Antibody Fv variants against a barstar domain protein

The target is a barstar (barnase inhibitor) domain-containing protein from Streptomycetaceae.

Target sequence, whose residues take no chain prefix: MTHSERDGELTVDLRGAAVGTLEDFWDAVAAPCALPGWFGRNLDAWADALNGGGVSAVVDGHTLVVHADRRGLFAGDRPEARALAAVFEEGRHRLVVHPEGG

Starting Fv, with heavy (HC) and light (LC) chains each numbered sequentially: VH: QITLKESGPTLVKPTQTLTLTCTVSGFSLTKNNIHWIRQPPGKALEWLGVILYKGKTLYNAAFMSRLTITKDNSKNQVVLTMNNMDPVDTATYYCARFSTNYGKSVYWGQGTLVTVSS VL: DIQMTQSPSSLSASVGDRVTITCKASQDIFKNLAWYQQKPGKAPKLLIYDATNLETGVPDRFSGSGYGTDFTFTISSLQPEDIATYFCQQNYIFYSTFGQGTKLEIK

Co-folded model of the target and the binder:
């Protein structure tokens, strides 16, 4: 897992990381997004961070781009992944799920 | 003061369409998701769906063919529409804001009982 | 779907008794469990969030424990005003599911 900042984008690359659950996803994005200790670690809280604002100055000041493999959490058509994607689709932030073996 | 209040008909005939309005106060619909939940008499609560900050909806698969949730941010209203009502849909209907990042405050409306009978 | 199996379905206890109610999730939901109290004709009232955290204004005789799939709700010393139905909610994803409830009566 890596992350970088350039031209107003914050890129978080989860490809190759062990992200099997939403809990793993929260763990993976907490530091890059400078999520506060009181972040709720659920989808309503994530929607607030991405689309409501006032949770993370880093997220508020950037376009977040998360890259993931079609593995673990993002394998198949899991309800968790669909709900997470729905939160990203509402605004400027992006979740990019790359094809397996691609 | 944060409030949610459900309003609409209390009696609906089978096959009719139910329309319920959730009116919110004390917070903005542009910064909060709103969930709809129902509770048949004497039974467990059932989650119906959610409308997100910018209007995207997610529905319980069991209801998605006849359920629509919409909102009007300027009127502070979220509207539930459920087609083809049946007596088994008799329930108390709630709208709710579930806690996110601010000390886990959860707010439910008072609920409105909708009876579906001939 | 994440199923929540709550036990018992009803419970009769005396004032001062310790009361325990359990919920089991059909999959790992980590800490994403809430406990509610519901009195007849009223909306649910949140007591415990994130499995163990007491909501503001809730008496400390109420507590929750557990992580993963097995969760316990406890009233340490039952009071007359605690007559209600209690139920759990998983909030792991937007699609919440609820326990069927435990009707608590004083005998």
């Amino acid at each position: 897992m890596t992350h970088s900042e350039r031209d107003g984008e914050l890129t978080v690359d989860l490809r190759g990381a062990a992200v099997g659950t939403l809990e793993d996803f929260w763990d993976a994005v907490a530091a890059p997004c400078a999520l506060p200790g009181w972040f709720g670690r659920n989808l309503d809280a994530w929607a607030d961070a991405l689309n409501g604002g006032g949770v993370s100055a880093v997220v508020d000041g950037h376009t977040l781009v998360v890259h993931a493999d079609r593995r673990g959490l993002f394998a198949g058509d899991r309800p968790e992944a669909r709900a997470l994607a729905a939160v990203f689709e509402e605004g400027r932030h992006r979740l990019v799920v790359h094809p397996e073996g691609g | 003061q944060i409030t949610l209040k459900e309003s609409g008909p209390t009696l609906v005939k089978p096959t009719q369409t139910l329309t319920l309005t959730c009116t919110v106060s004390g917070f903005s619909l542009t910064k909060n998701n709103i969930h709809w939940i129902r509770q048949p008499p004497g039974k467990a609560l059932e989650w119906l769906g959610v409308i997100l900050y910018k209007g995207k909806t997610l529905y319980n698969a069991a209801f998605m063919s006849r359920l629509t949730i919409t909102k009007d941010n300027s009127k502070n209203q979220v509207v539930l529409t459920m087609n083809n009502m049946d007596p088994v849909d008799t329930a108390t209907y709630y709208c709710a804001r579930f806690s996110t990042n601010y000390g886990k405050s959860v707010y439910w409306g008072q609920g409105t009982l909708v009876t579906v009978s001939s | 779907d994440i199923q929540m199996t709550q036990s018992p379905s009803s419970l009769s206890a005396s004032v001062g008794d310790r009361v325990t109610i359990t919920c089991k999730a059909s999959q790992d939901i980590f800490k994403n469990l809430a406990w509610y109290q519901q009195k007849p004709g009223k909306a649910p009232k949140l007591l415990i969030y994130d499995a163990t955290n007491l909501e503001t204004g809730v008496p400390d005789r109420f507590s929750g424990s557990g992580y993963g799939t097995d969760f316990t709700f406890t009233i340490s010393s039952l009071q007359p005003e605690d007559i209600a139905t209690y139920f759990c909610q998983q909030n792991y994803i937007f699609y919440s599911t609820f326990g069927q409830g435990t009707k608590l009566e004083i005998k």

Every structure and binding effect described here is computed, not measured.

What happens when the starting design, the current lead, takes HC L52N in CDR-H2?

Result: The change is expected to hurt badly and is dropped. Leucine rests against target A86 and E90, whereas asparagine only grazes E90. Neighboring HC Y53 loses its hydrogen bonds to D48, although HC K104 gains a salt bridge there. A polar amide probably suits this helix surface poorly.

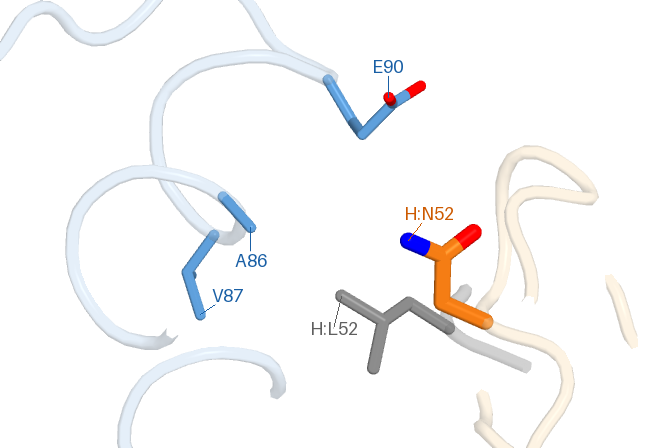
HC L52N near target A86, V87 and E90, with the old side chain gray, the new one orange and target residues blue. Dashes in these pictures mark polar contacts in a single prediction; the text follows the consensus of the predictions, so the two can differ.

How does LC Y92L, in CDR-L3, compare?

Result: The calculation has no real preference, so tyrosine stays. Leucine still touches target L22 but gives up the hydrogen bond to its backbone and the contact with E80. Both appear dispensable here.

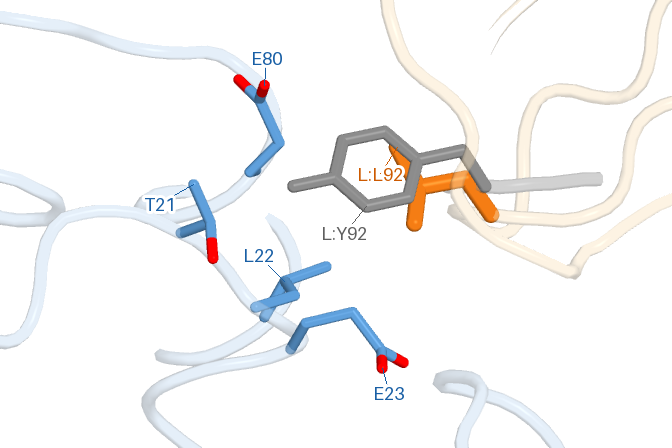
LC Y92L beside target L22, E23 and E80.

What does LC I93T do at the next position?

Result: It is favored by the calculation and becomes the current lead. Isoleucine contacts target L43 and E80, while threonine keeps only E80. Elsewhere, HC K104 gains a salt bridge with D48 and LC Y95 meets P79. A smaller, polar residue may sit more comfortably beside the glutamate, or the benefit may be indirect.

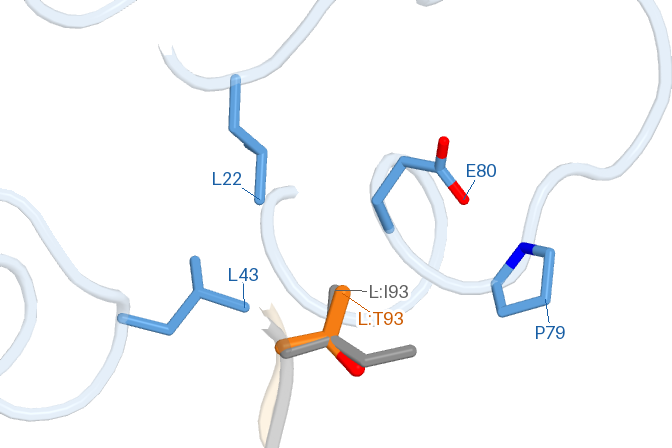
LC I93T among target L43, P79 and E80.

With LC T93 in place, what is the effect of LC Y92A?

Result: Predicted binding is about the same, and the change is not kept. Tyrosine's contacts with target L22 disappear, and alanine makes a backbone-to-backbone hydrogen bond with L43, which may compensate.

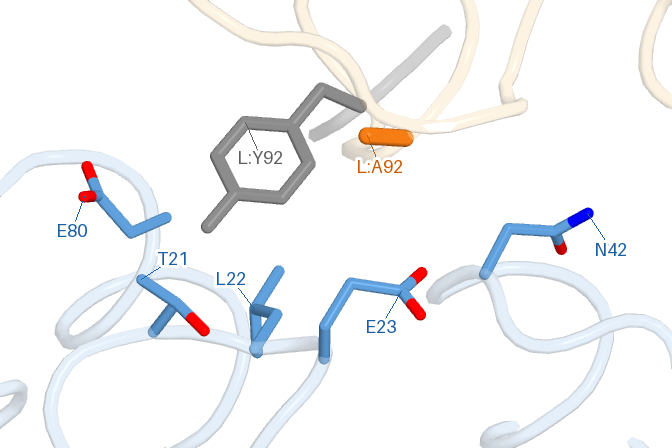
LC Y92A with target L22, N42 and E80.

How does HC N101W fare in CDR-H3?

Result: This design is less likely to bind, by the model, and is set aside. Tryptophan retains contact with target W38 and A45, still hydrogen-bonds to D48 and reaches V55. However, asparagine's hydrogen bonds to the G40 and A45 backbone are lost. The bulky, rigid ring may fit poorly against this target loop.

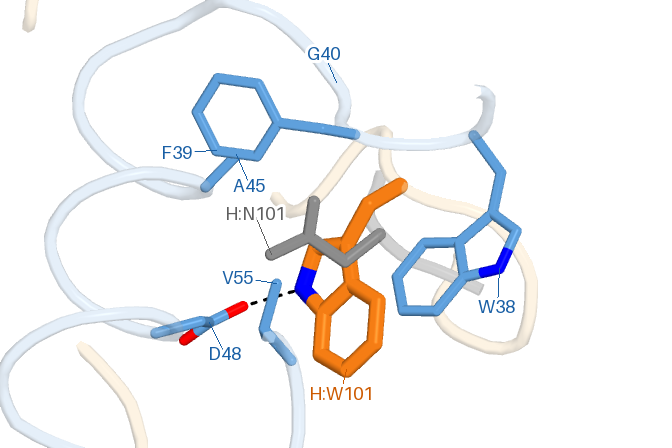
HC N101W among target W38, G40, A45, D48 and V55.

What if LC F94Y adds a hydroxyl in CDR-L3?

Result: It is expected neither to help nor to hurt, so phenylalanine remains. Either ring lies against target L43, A83 and V87. Tyrosine trades the D44 contact for a hydrogen bond to the L43 backbone, while HC S99 and HC T100 lose hydrogen bonds to the target. Gains and losses plausibly cancel.

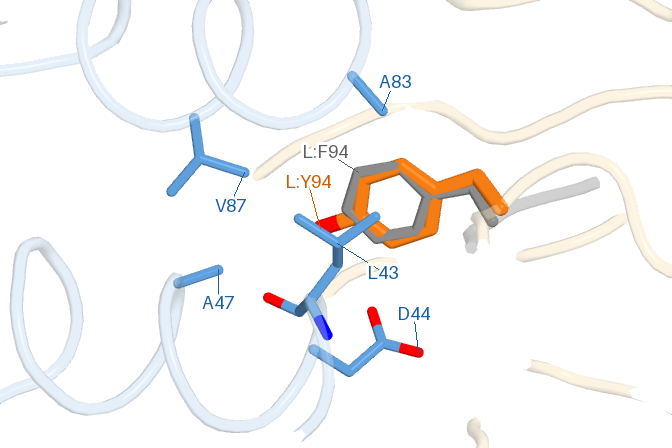
LC F94Y with target L43, D44, A83 and V87.

Does HC H35Q, in CDR-H1, alter the prediction?

Result: Not appreciably, and the current lead stands. Histidine hydrogen-bonds to target D44, which glutamine hardly reaches. A new bond from LC K31 to the R41 backbone may offset that loss.

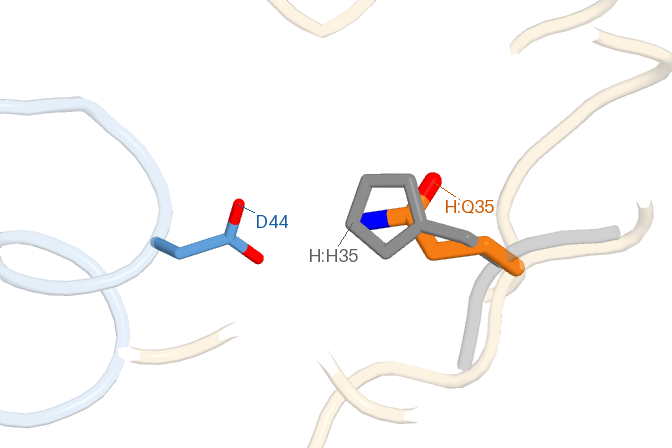
HC H35Q beside target D44.

What follows from LC Y95Q in CDR-L3?

Result: The design is about as likely to bind, by the model, and is not adopted. Tyrosine leans on target P79, whereas glutamine finds no lasting partner, and LC Y92 picks up E80. The P79 contact seems to contribute little.

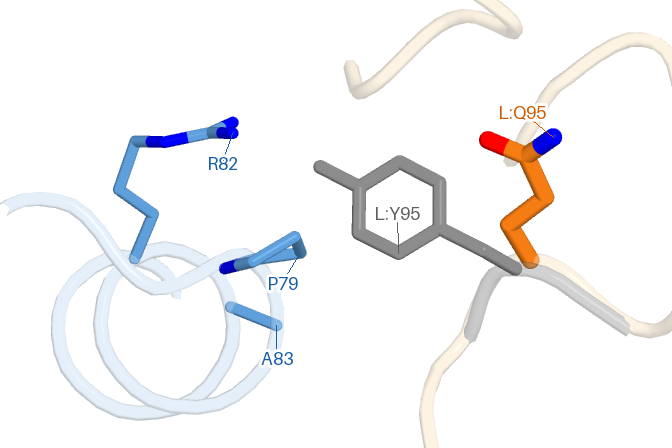
LC Y95Q near target P79, R82 and A83.

What if LC Y92F removes a hydroxyl in the same loop?

Result: It is strongly disfavored by the calculation and is discarded. Phenylalanine still touches target L22 but cannot hydrogen-bond to its backbone. Blaming that bond is tempting, yet leucine loses it without penalty, albeit in the starting design. The contacts do not explain this drop.

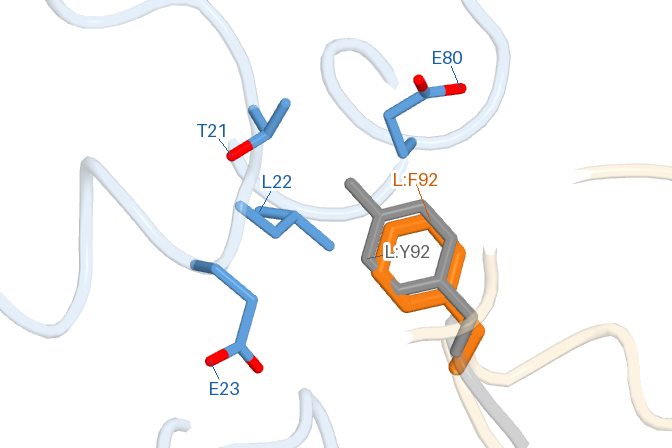
LC Y92F beside target L22, E23 and E80.

How does the model treat HC K56H in CDR-H2?

Result: As roughly neutral, so lysine stays. Histidine loses the salt bridge with target E89 and the A86 contact, but keeps the backbone hydrogen bond to E90 and adds a side-chain bond to it. One polar interaction may substitute for another.

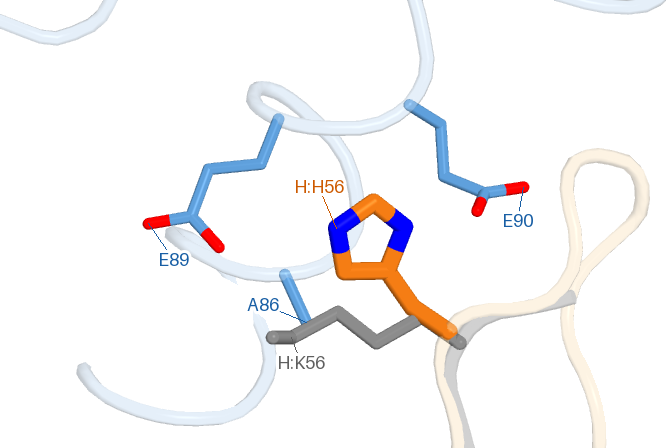
HC K56H with target A86, E89 and E90.

What about HC K54R nearby?

Result: Expected binding holds level, and the change is left out. Both positively charged residues lie against target E90 and hydrogen-bond to it through their backbone, an interaction that needs no particular side chain.

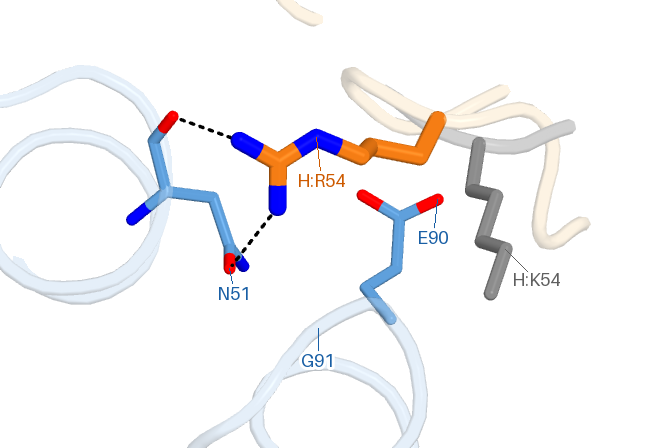
HC K54R near target N51, E90 and G91.

What does LC N91Y do in CDR-L3?

Result: The change is expected to help and joins LC I93T in the current lead. Both asparagine and tyrosine merely brush target N42, so direct contacts do not explain the gain. Adjacent LC Y92 now meets E80, but it also does so in several neutral designs.

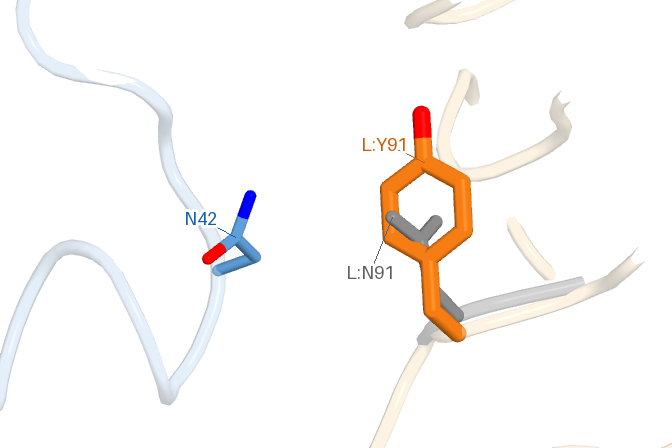
LC N91Y beside target N42.

How does HC N101R compare in CDR-H3?

Result: The calculation finds little difference, and asparagine is retained. Arginine keeps target W38 and forms a salt bridge with D48, but loses the bonds to the G40 and A45 backbone. HC T100 now bonds to G40 instead. Unlike tryptophan, a flexible cation may repay the loss by pairing with the aspartate.

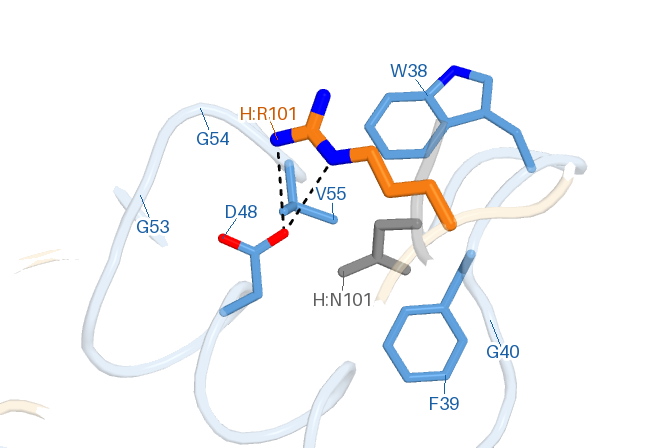
HC N101R among target W38, G40 and D48.

What is the effect of HC K56T in CDR-H2?

Result: The model calls it about even, and the current lead is unchanged. Like histidine, threonine gives up target A86 and the E89 salt bridge while bonding to E90 through both backbone and side chain. Together these designs suggest that the positive charge is optional.

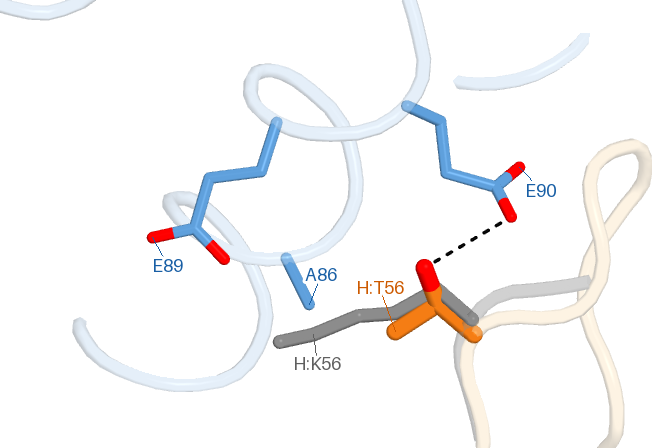
HC K56T with target A86, E89 and E90.

What happens with HC S99H in CDR-H3?

Result: It is neither favored nor disfavored, so serine stays. The hydrogen bond to target D48 is lost, and histidine only skims G40, N42 and D44. New contacts, including HC T100 with D44 and HC N101 with F39, may make up the difference.

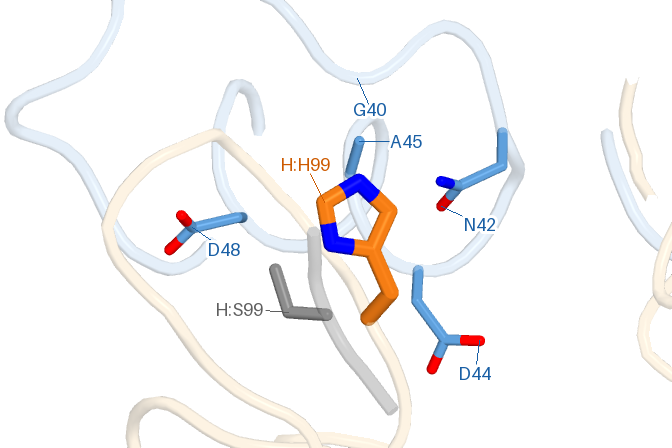
HC S99H near target G40, N42, D44 and D48.

How does HC Y53M fare in CDR-H2?

Result: This design is more likely to bind, by the model, and becomes the current lead. Tyrosine's hydrogen bonds to target D48 and to the A47 and D48 backbone disappear. Methionine keeps the contacts with A47, N51 and G52, fits against D48, and preserves the backbone bond to E90. A flexible nonpolar chain may follow this helix better than a rigid ring.

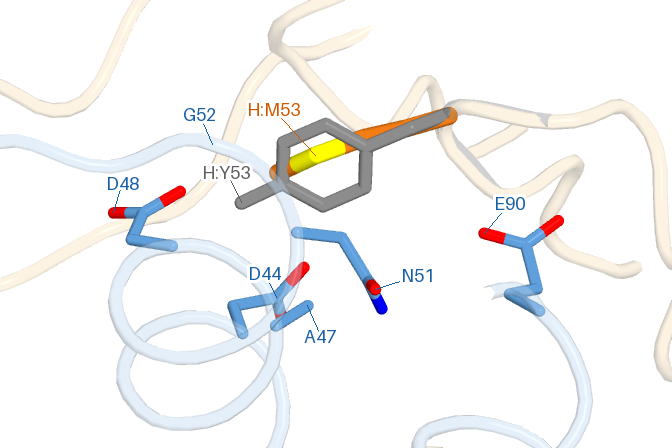
HC Y53M among target A47, D48, N51, G52 and E90.

What does LC Y95N do in CDR-L3?

Result: Predicted binding scarcely moves, and tyrosine is kept. In the current lead it touches target P79 and hydrogen-bonds to R82, while asparagine holds neither. HC L52 gains contact with V87. As with glutamine, the ring's contacts appear expendable.

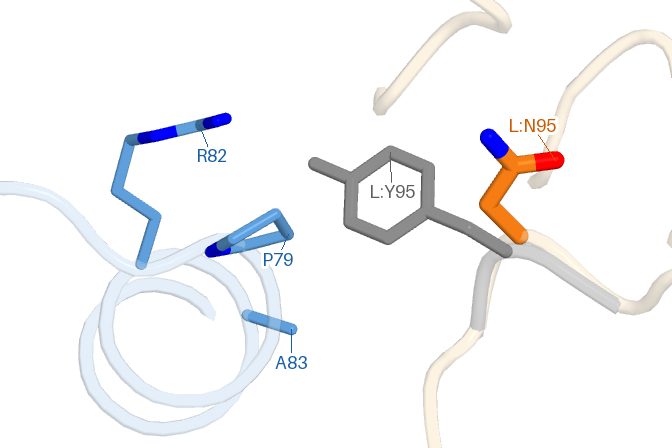
LC Y95N near target P79, R82 and A83.

The best design overall carries HC Y53M and LC N91Y/I93T. The calculation strongly favors it over the start and models its interface confidently.

Final sequence: VH: QITLKESGPTLVKPTQTLTLTCTVSGFSLTKNNIHWIRQPPGKALEWLGVILMKGKTLYNAAFMSRLTITKDNSKNQVVLTMNNMDPVDTATYYCARFSTNYGKSVYWGQGTLVTVSS VL: DIQMTQSPSSLSASVGDRVTITCKASQDIFKNLAWYQQKPGKAPKLLIYDATNLETGVPDRFSGSGYGTDFTFTISSLQPEDIATYFCQQYYTFYSTFGQGTKLEIK

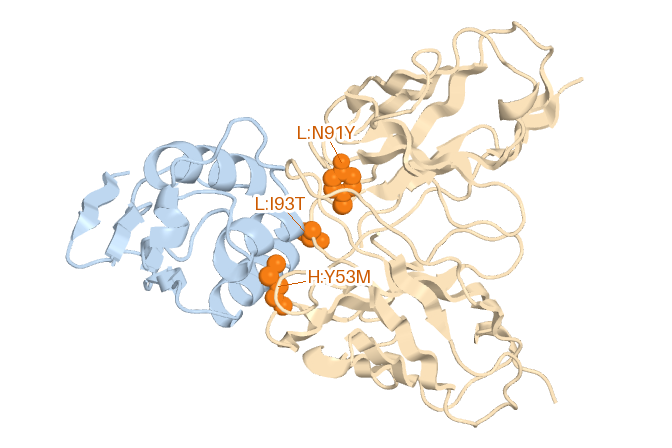
The final complex, with the target pale blue, the binder pale orange, and HC Y53M and LC N91Y/I93T as orange spheres.

The predictions favor nonpolar side chains against the target's helices: leucine at HC 52 beside A86 and E90, and methionine at HC 53 along A47, D48, N51 and G52. At LC 94, either phenylalanine or tyrosine covers L43, A83 and V87. Nearby, threonine is preferred at LC 93 and tyrosine at LC 91, for less certain reasons.

The favored design also gives the target's acidic residues polar partners. The CDR-H2 backbone bonds to E90, HC N33 and HC H35 to D44, and HC S99, HC N101 and HC K104 to D48. Individual side chains here are often replaceable, with HC 101 accepting arginine as well as asparagine. HC 54, HC 56 and LC 95 also tolerate the changes tried. The predictions argue against asparagine at HC 52, tryptophan at HC 101 and phenylalanine at LC 92, even though that last position accepts leucine and alanine.